A binder for this SnoaL-like domain-containing protein faces a chemically mixed surface, where acidic and basic side chains lie among hydrophobic groups and exposed backbone. It must cover the nonpolar parts without leaving buried polar groups unpaired.

Target sequence: MQHKSLAYAQLINEFAQRKFTHNDIKSFVHRVFSMYERATVGNPRIPAEAFTDLVDEQVEVQFPDRTIQNRAEFLDWHRWIHGRLRSDDHDISNIQVENLCDGRYQARFQVRWRAEFLDGQYTDLKLEQRWVMREEDDLDHPVIETYQAAIADTLPGSTASEAERR

Starting nanobody: QVQLQESGGGLVQPGGSLRLSCAASGFSVEYYTMSWVRQAPGEGREWVSTITQNIGLQYYADSVEGRFTIARDNVKNTLYLLMDSLKSDDTAVYYCARRDQDRDFNVRYYWGQGTQVTVSS

Structure prediction before any mutation:
Amino acid sequence: MQHKSLAYAQLINEFAQRKFTHNDIKSFVHRVFSMYERATVGNPRIPAEAFTDLVDEQVEVQFPDRTIQNRAEFLDWHRWIHGRLRSDDHDISNIQVENLCDGRYQARFQVRWRAEFLDGQYTDLKLEQRWVMREEDDLDHPVIETYQAAIADTLPGSTASEAERR
Amino acid sequence: QVQLQESGGGLVQPGGSLRLSCAASGFSVEYYTMSWVRQAPGEGREWVSTITQNIGLQYYADSVEGRFTIARDNVKNTLYLLMDSLKSDDTAVYYCARRDQDRDFNVRYYWGQGTQVTVSS
């Protein structure tokens, strides 16, 4: 008969106090990126308004090129970028979920983002991601409070410089 | 020490063109996301254009897309804004900005002193 570990016992106790398991959080990450892709190439395409309940009204989003400071700006960004993309794809890897104090969740993961722009630009980027999420009584999914993405690597086939920082 | 110095502003008639320059020192412009931001008298700062670190993906505000071009010269270590078809609404002080984002997602901006662009009829 095997003994359950202290790590396992702690994990189960935390789940008993929480709305979501770690796999619920991982599934949410995958769903959001699937929604991004359907917003670009879906039939029908997902409108920006579909993202409304996924983010807090005061969400902070940090992209490599800008900071978005609330939900309205996040939806505007979706409308803006969708008008410029022909296609994109996200390969998500290494999702690590941590339960935070105060009932929140942190996910850290990598995304390989490939995108073709209507103006002929193409990108193939590896991005580091960190999301902080909370529970909401009326929702069956978490709500993103913090969304951080930073460029890790530039992959071959991008339209810009191939040089990377060591 | 990071420094950004804009130049190339001036007085121009509607429909005219200008090229703004931002000479950078203390870092290589290739490895940082760089932006142009403008501020008209009595107004807040308005984002104009960005070129992303490394790959150089170029973004433009709707108000300038098709008229303005962001570029960088990694040899001269200089950021440019090529402005065509200028309108009176383009009158502003134009700032060059470097956006830092580290692997812990801390964000910091470095700003230049600005260069005045005036489009008058």

Every structure and outcome here is predicted by a model, and none has been checked by experiment. Numbering runs sequentially along each chain, without an antibody scheme. All mutations are in the nanobody, and each mutant is compared with the parent sequence, the best design so far, which changes only where stated.

Problem: In CDR3, Phe105 rests on the target's strands, against Glu128, Gln129, Arg130, Gln148, Ala149 and Ala150. What does changing phenylalanine 105 to alanine do?

Solution: The mutant is predicted to bind far worse. No reliable complex emerges, probably because a methyl group cannot cover the surface that the ring does.

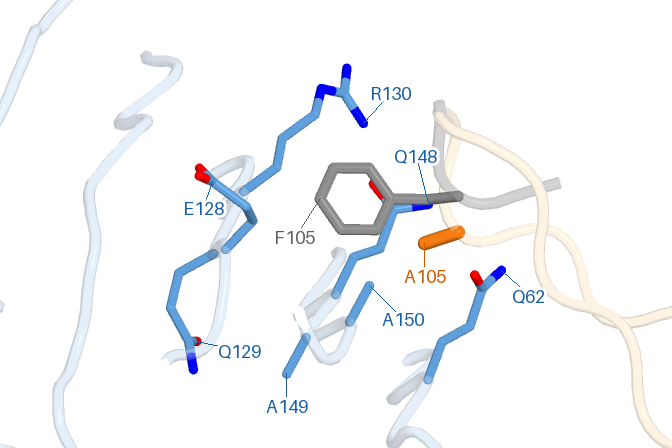
Phenylalanine 105 to alanine, overlaid on the parent pose near target Arg130 and Ala149, with the old side chain gray, the new orange and target residues blue. In every panel, a dashed line is a polar contact in that particular model; the text follows the consensus of the predictions, so the two can differ.

Problem: Binder Tyr31 touches target Arg165, binder Tyr59 meets target Asp65, Trp80 and Phe117, and binder Arg99 hydrogen-bonds along target Phe63 to Thr67. What if we combine tyrosine 31 to phenylalanine, tyrosine 59 to histidine and arginine 99 to tyrosine?

Solution: Together they are expected to help, and this becomes the parent sequence. The pose shifts. Tyr99 bonds to the target backbone at Phe63 and Arg66 and lies along Pro64 to Thr67, His59 keeps target Trp80 and Phe117, and Phe31 has no steady partner. The backbone of binder Tyr60 gains bonds to target Trp80 and Arg84. Tyrosine may suit position 99 by offering both a flat face and a hydroxyl, but no single mutation can be credited.

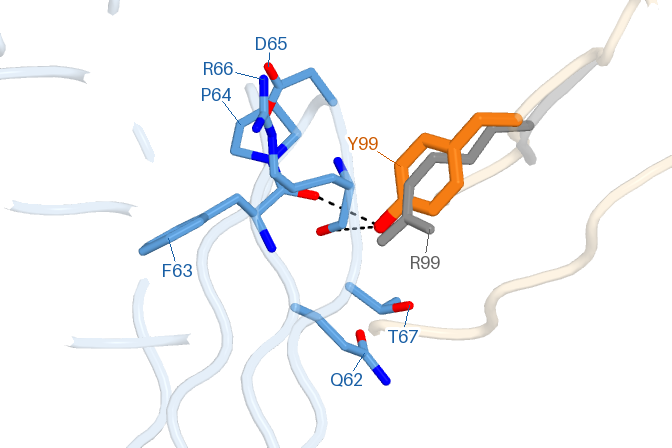
Arginine 99 to tyrosine, beside target Gln62 through Thr67.

Problem: Binder Ile55 touches target Thr154 and Ser158, Gln101 bonds to the backbone of target Ala149, and Phe105 covers the strands. How do isoleucine 55 to tyrosine, glutamine 101 to tyrosine and phenylalanine 105 to aspartate fare together?

Solution: Predicted binding is much worse, with no dependable pose. Placing a carboxylate near target Glu128 is one possible cause among several.

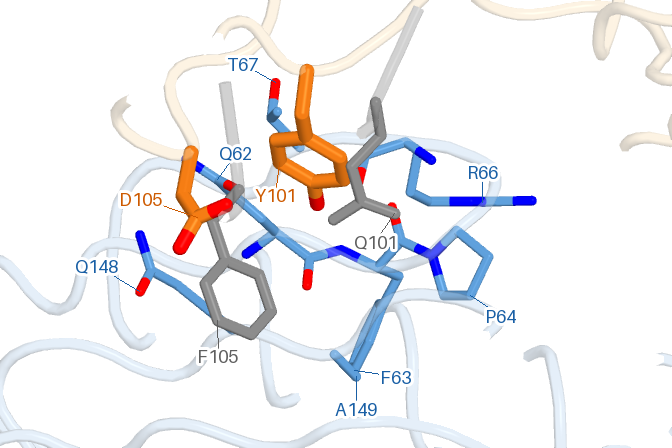
Phenylalanine 105 to aspartate and glutamine 101 to tyrosine, overlaid near target Gln62, Gln148 and Ala149.

Problem: Beyond Phe105 and its strand contacts, binder Val107 touches target Gln62 and Thr67, and binder Tyr109 hydrogen-bonds to that threonine. What follows from phenylalanine 105 to isoleucine, valine 107 to aspartate and tyrosine 109 to valine?

Solution: The set is expected to hurt badly. The nanobody cannot be placed with confidence, perhaps because three CDR3 contacts are disturbed at once.

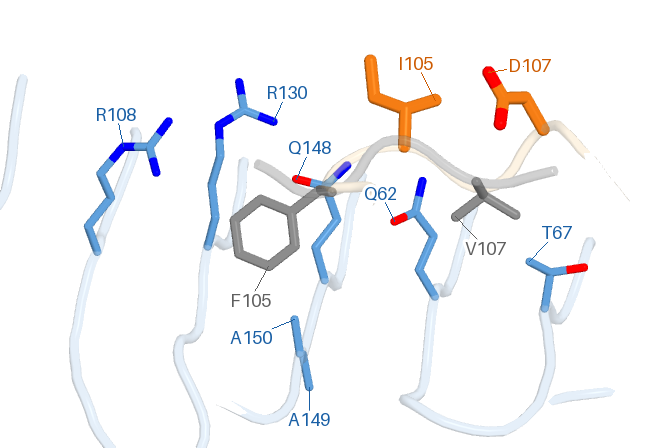
Phenylalanine 105 to isoleucine and valine 107 to aspartate, overlaid near target Gln62, Thr67 and Arg130.

Problem: The target residues beneath Phe105 include polar Gln129 and Gln148. What about phenylalanine 105 to glutamine?

Solution: This mutant is predicted to bind far worse and has no settled pose. Polar residues also present nonpolar surface, which a ring probably covers better than an amide.

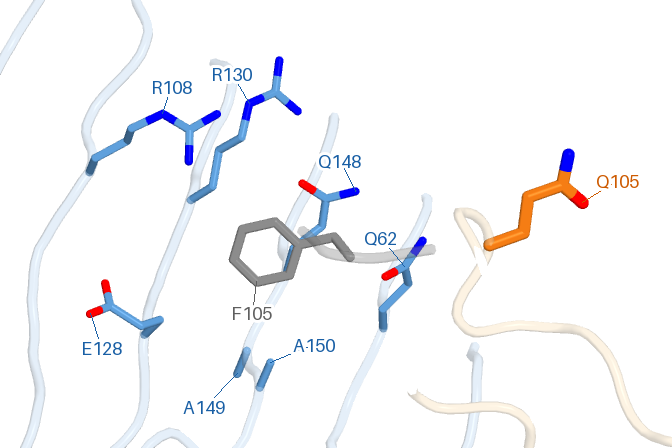
Phenylalanine 105 to glutamine, overlaid near target Glu128, Arg130 and Gln148.

Problem: Tyr109 bonds to both the backbone and side chain of target Thr67. What comes of tyrosine 109 to lysine?

Solution: It is expected to hurt greatly. No trustworthy complex results, suggesting that a flexible, charged chain cannot replace a rigidly held hydroxyl.

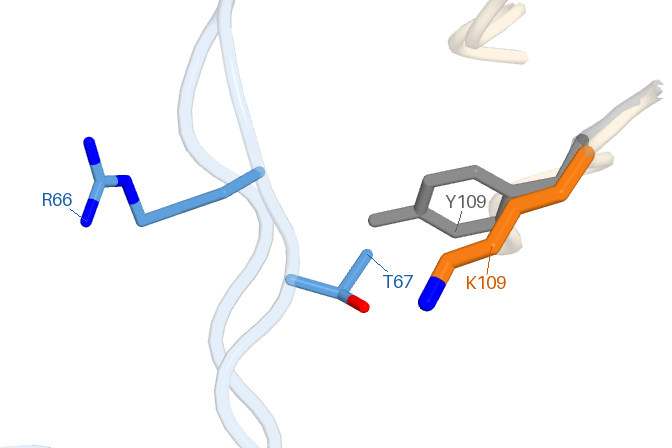
Tyrosine 109 to lysine, overlaid near target Arg66 and Thr67.

Problem: Neither Glu30 in CDR1 nor Ile51 in CDR2 steadily touches the target in the parent sequence. What do glutamate 30 to serine and isoleucine 51 to tyrosine do?

Solution: The mutant is predicted to bind better, and both mutations are carried forward. Neither new residue makes steady contact, but the pose moves. Binder Thr52 reaches target Asp65 and binder Ile55 reaches target Phe117 and Gln121, while binder Trp47 and Gln53 lose contacts. The benefit seems indirect, possibly through loop shape.

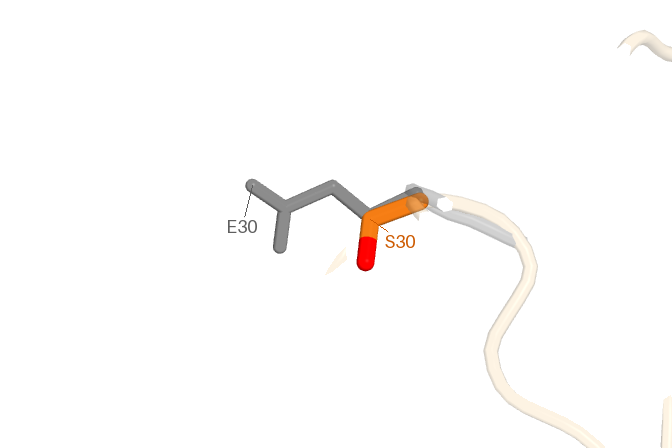
Glutamate 30 to serine, with the old binder overlaid on the new pose and no target residue close enough to draw.

Problem: His59 in CDR2 now bonds to target Arg66 and leans on target Trp80. What is the effect of histidine 59 to tyrosine?

Solution: This is expected to hurt considerably. Tyrosine keeps both partners, but hydrogen bonds vanish between binder Gln58 and target Trp80, and between binder Tyr109 and target Thr67. The larger ring may nudge the interface out of alignment.

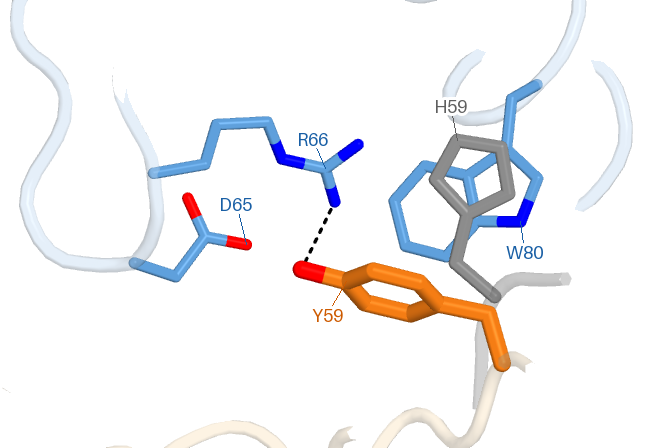
Histidine 59 to tyrosine, beside target Asp65, Arg66 and Trp80.

Problem: Phe31 in CDR1 now lies against target Glu164. Does phenylalanine 31 to tyrosine matter?

Solution: Predicted binding is about the same, so the parent sequence stays. Tyr31 only grazes that glutamate, and the position apparently accepts either ring.

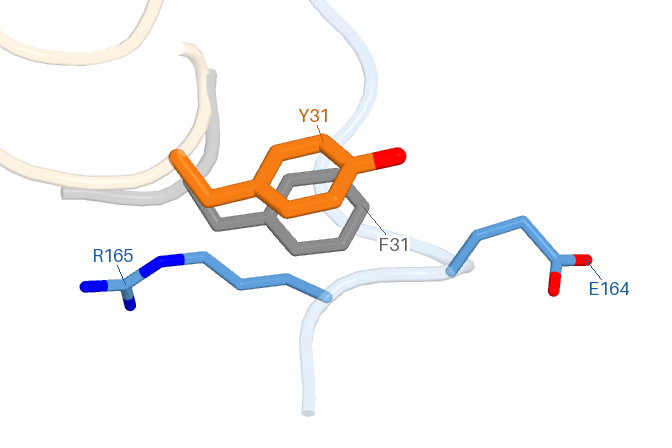
Phenylalanine 31 to tyrosine, beside target Glu164 and Arg165.

Problem: Binder Thr33 touches target Asp65, within the stretch that Tyr99 follows. How do threonine 33 to lysine and tyrosine 99 to histidine perform?

Solution: The pair is expected to hurt severely, leaving no reliable pose. Lysine may be too long despite its complementary charge, or histidine too short to reach the target backbone.

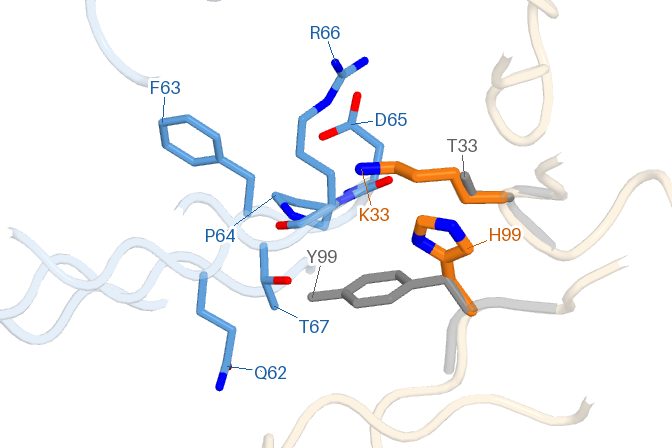
Tyrosine 99 to histidine and threonine 33 to lysine, overlaid near target Gln62 through Thr67.

Problem: Phe105 still spans the target strands around Gln129 and Ala149. What happens with phenylalanine 105 to leucine?

Solution: Much worse binding is predicted, without a convincing complex. Hydrophobicity alone seems insufficient, which points to the ring's breadth and flatness.

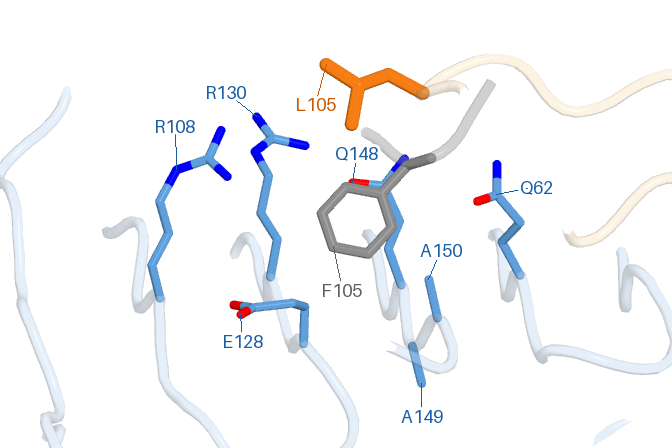
Phenylalanine 105 to leucine, overlaid near target Glu128, Arg130 and Ala150.

Problem: The backbone of binder Gln58 bonds to target Trp80, His59 contacts target Arg66 and Trp80, and binder Arg103 forms a salt bridge with target Glu128. What about glutamine 58 to tryptophan, histidine 59 to leucine and arginine 103 to valine?

Solution: Little change in binding is expected, and the parent sequence is kept. In a shifted pose, Trp58 meets target Gln121, Leu59 rests on target Trp80 and Phe117, and Val103 brushes target Ala150 to Ala152. New packing may offset the lost polar contacts.

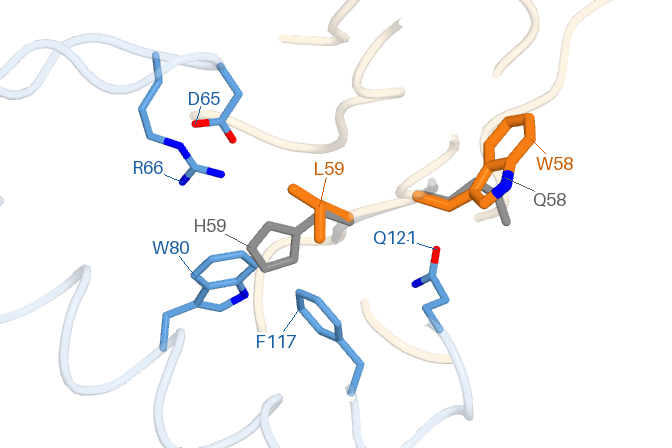
Histidine 59 to leucine and glutamine 58 to tryptophan, with the old binder overlaid on the new pose near target Trp80, Phe117 and Gln121.

Problem: Binder Thr52 touches target Asp65, binder Leu57 meets target Trp80 and Phe117, and Phe105 covers the strands. What results from threonine 52 to glutamine, leucine 57 to glycine and phenylalanine 105 to tyrosine?

Solution: The mutant is predicted to bind far worse, and its placement is uncertain. Losing the leucine's packing could be responsible, so tyrosine at 105 cannot be judged separately.

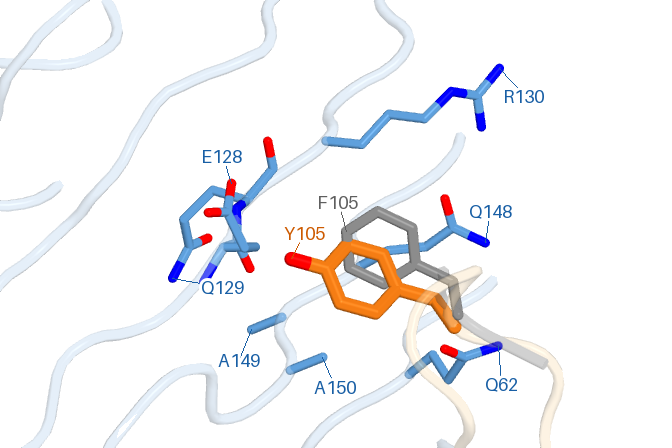
Phenylalanine 105 to tyrosine, overlaid near target Gln129, Arg130 and Ala149.

Problem: Leu57 sits against target Trp80 and Phe117, and Tyr99 bonds to target Phe63 and Arg66. How do leucine 57 to isoleucine and tyrosine 99 to isoleucine fare?

Solution: They are expected to hurt heavily, and no clear pose is found. Isoleucine lacks the ring and hydroxyl used at 99, although altered branching at 57 may also contribute.

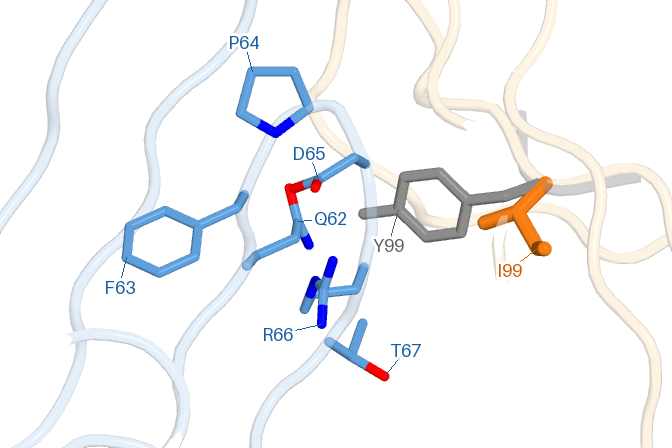
Tyrosine 99 to isoleucine, overlaid near target Gln62 through Thr67.

Problem: Besides covering the strands, Phe105 bonds through its backbone to target Gln62. What does phenylalanine 105 to asparagine do?

Solution: Predicted binding is far worse, with no credible complex. Asparagine has the same backbone groups, so the missing ring is the likely cause.

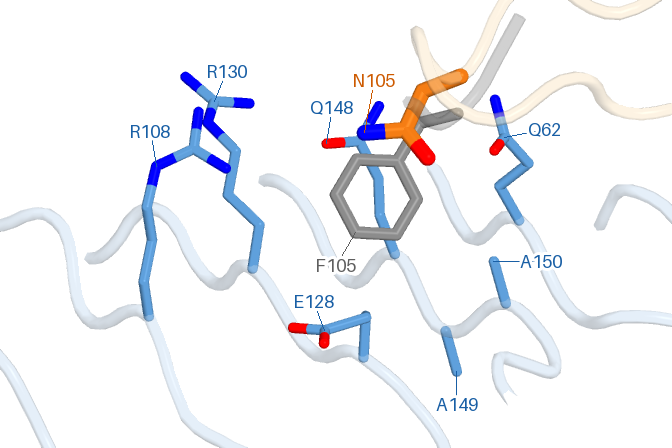
Phenylalanine 105 to asparagine, overlaid near target Gln62, Arg130 and Gln148.

Problem: Thr33 in CDR1 rests against target Asp65. What follows from threonine 33 to serine?

Solution: It is expected to help, and the mutant becomes the parent sequence. Ser33 keeps the contact and adds a hydrogen bond to that aspartate's backbone. Binder Gln53 also bonds to target Asp65, and His59 trades target Arg66 for Trp77, while Tyr99 loses its bond to target Arg66. Removing the methyl group probably lets the hydroxyl approach the backbone.

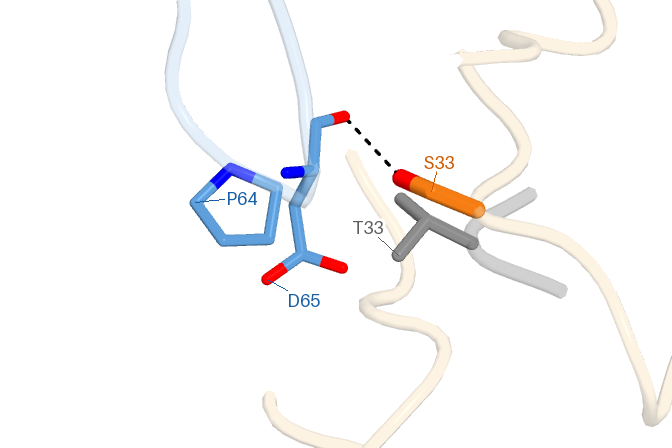
Threonine 33 to serine, beside target Pro64 and Asp65.

Problem: Asp102 in CDR3 only skims target Ala150. What is the effect of aspartate 102 to arginine?

Solution: This mutant is predicted to bind much worse. Arg102 finds no steady partner, binder Arg103 loses its salt bridge to target Glu128, and binder Gln53 loses its bond to target Asp65. The aspartate may help hold CDR3 in shape.

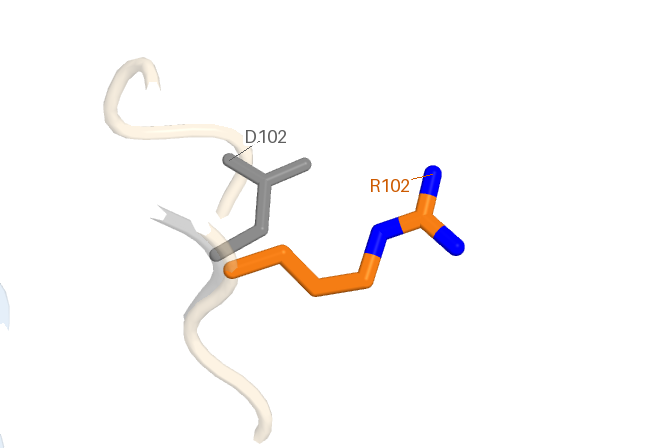
Aspartate 102 to arginine, with no target residue close enough to draw.

Problem: Val107 in CDR3 lies against target Gln62. What about valine 107 to threonine?

Solution: The mutation is expected to hurt sharply, with no dependable pose. Since the two side chains have similar shapes, the cost probably comes from putting a hydroxyl where a methyl group packs.

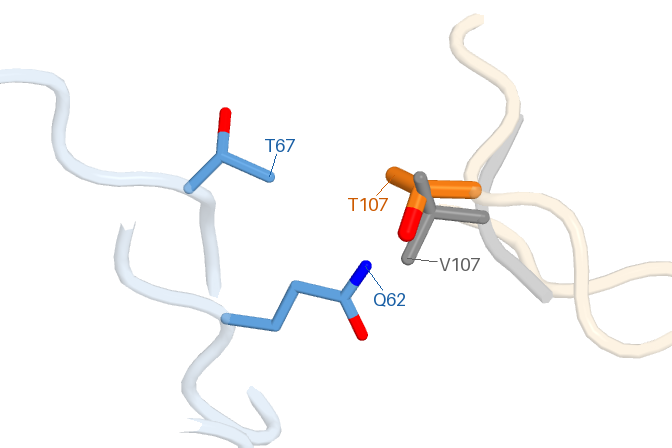
Valine 107 to threonine, overlaid near target Gln62 and Thr67.

The best design overall carries glutamate 30 to serine, tyrosine 31 to phenylalanine, threonine 33 to serine, isoleucine 51 to tyrosine, tyrosine 59 to histidine and arginine 99 to tyrosine. It is predicted to bind far better than the start, with a confidently modelled interface.

Final sequence: QVQLQESGGGLVQPGGSLRLSCAASGFSVSFYSMSWVRQAPGEGREWVSTYTQNIGLQHYADSVEGRFTIARDNVKNTLYLLMDSLKSDDTAVYYCARYDQDRDFNVRYYWGQGTQVTVSS

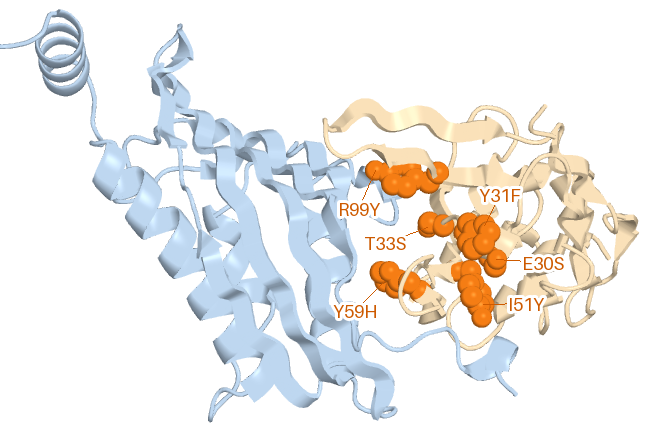
The final complex, with the target pale blue, the binder pale orange and side chains that differ from the start as orange spheres.

The predictions favor a CDR3 with phenylalanine at 105 across the target's strands, nonpolar valine at 107 against target Gln62, and tyrosines at 99 and 109 that hydrogen-bond to the target backbone at Phe63 and Thr67. Support for Tyr99 comes only from combined mutations. They also favor a small hydroxyl at binder position 33 beside target Asp65, and histidine over tyrosine at 59 near target Trp80. Binder Ile55 and Leu57 supply hydrophobic cover for target Phe117, although neither is varied alone.

The models argue against small, aliphatic or polar replacements for Phe105, a hydroxyl at 107 and lysine at 109. They also disfavor reversing the charge at 102, where a residue that hardly meets the target may still support those that do.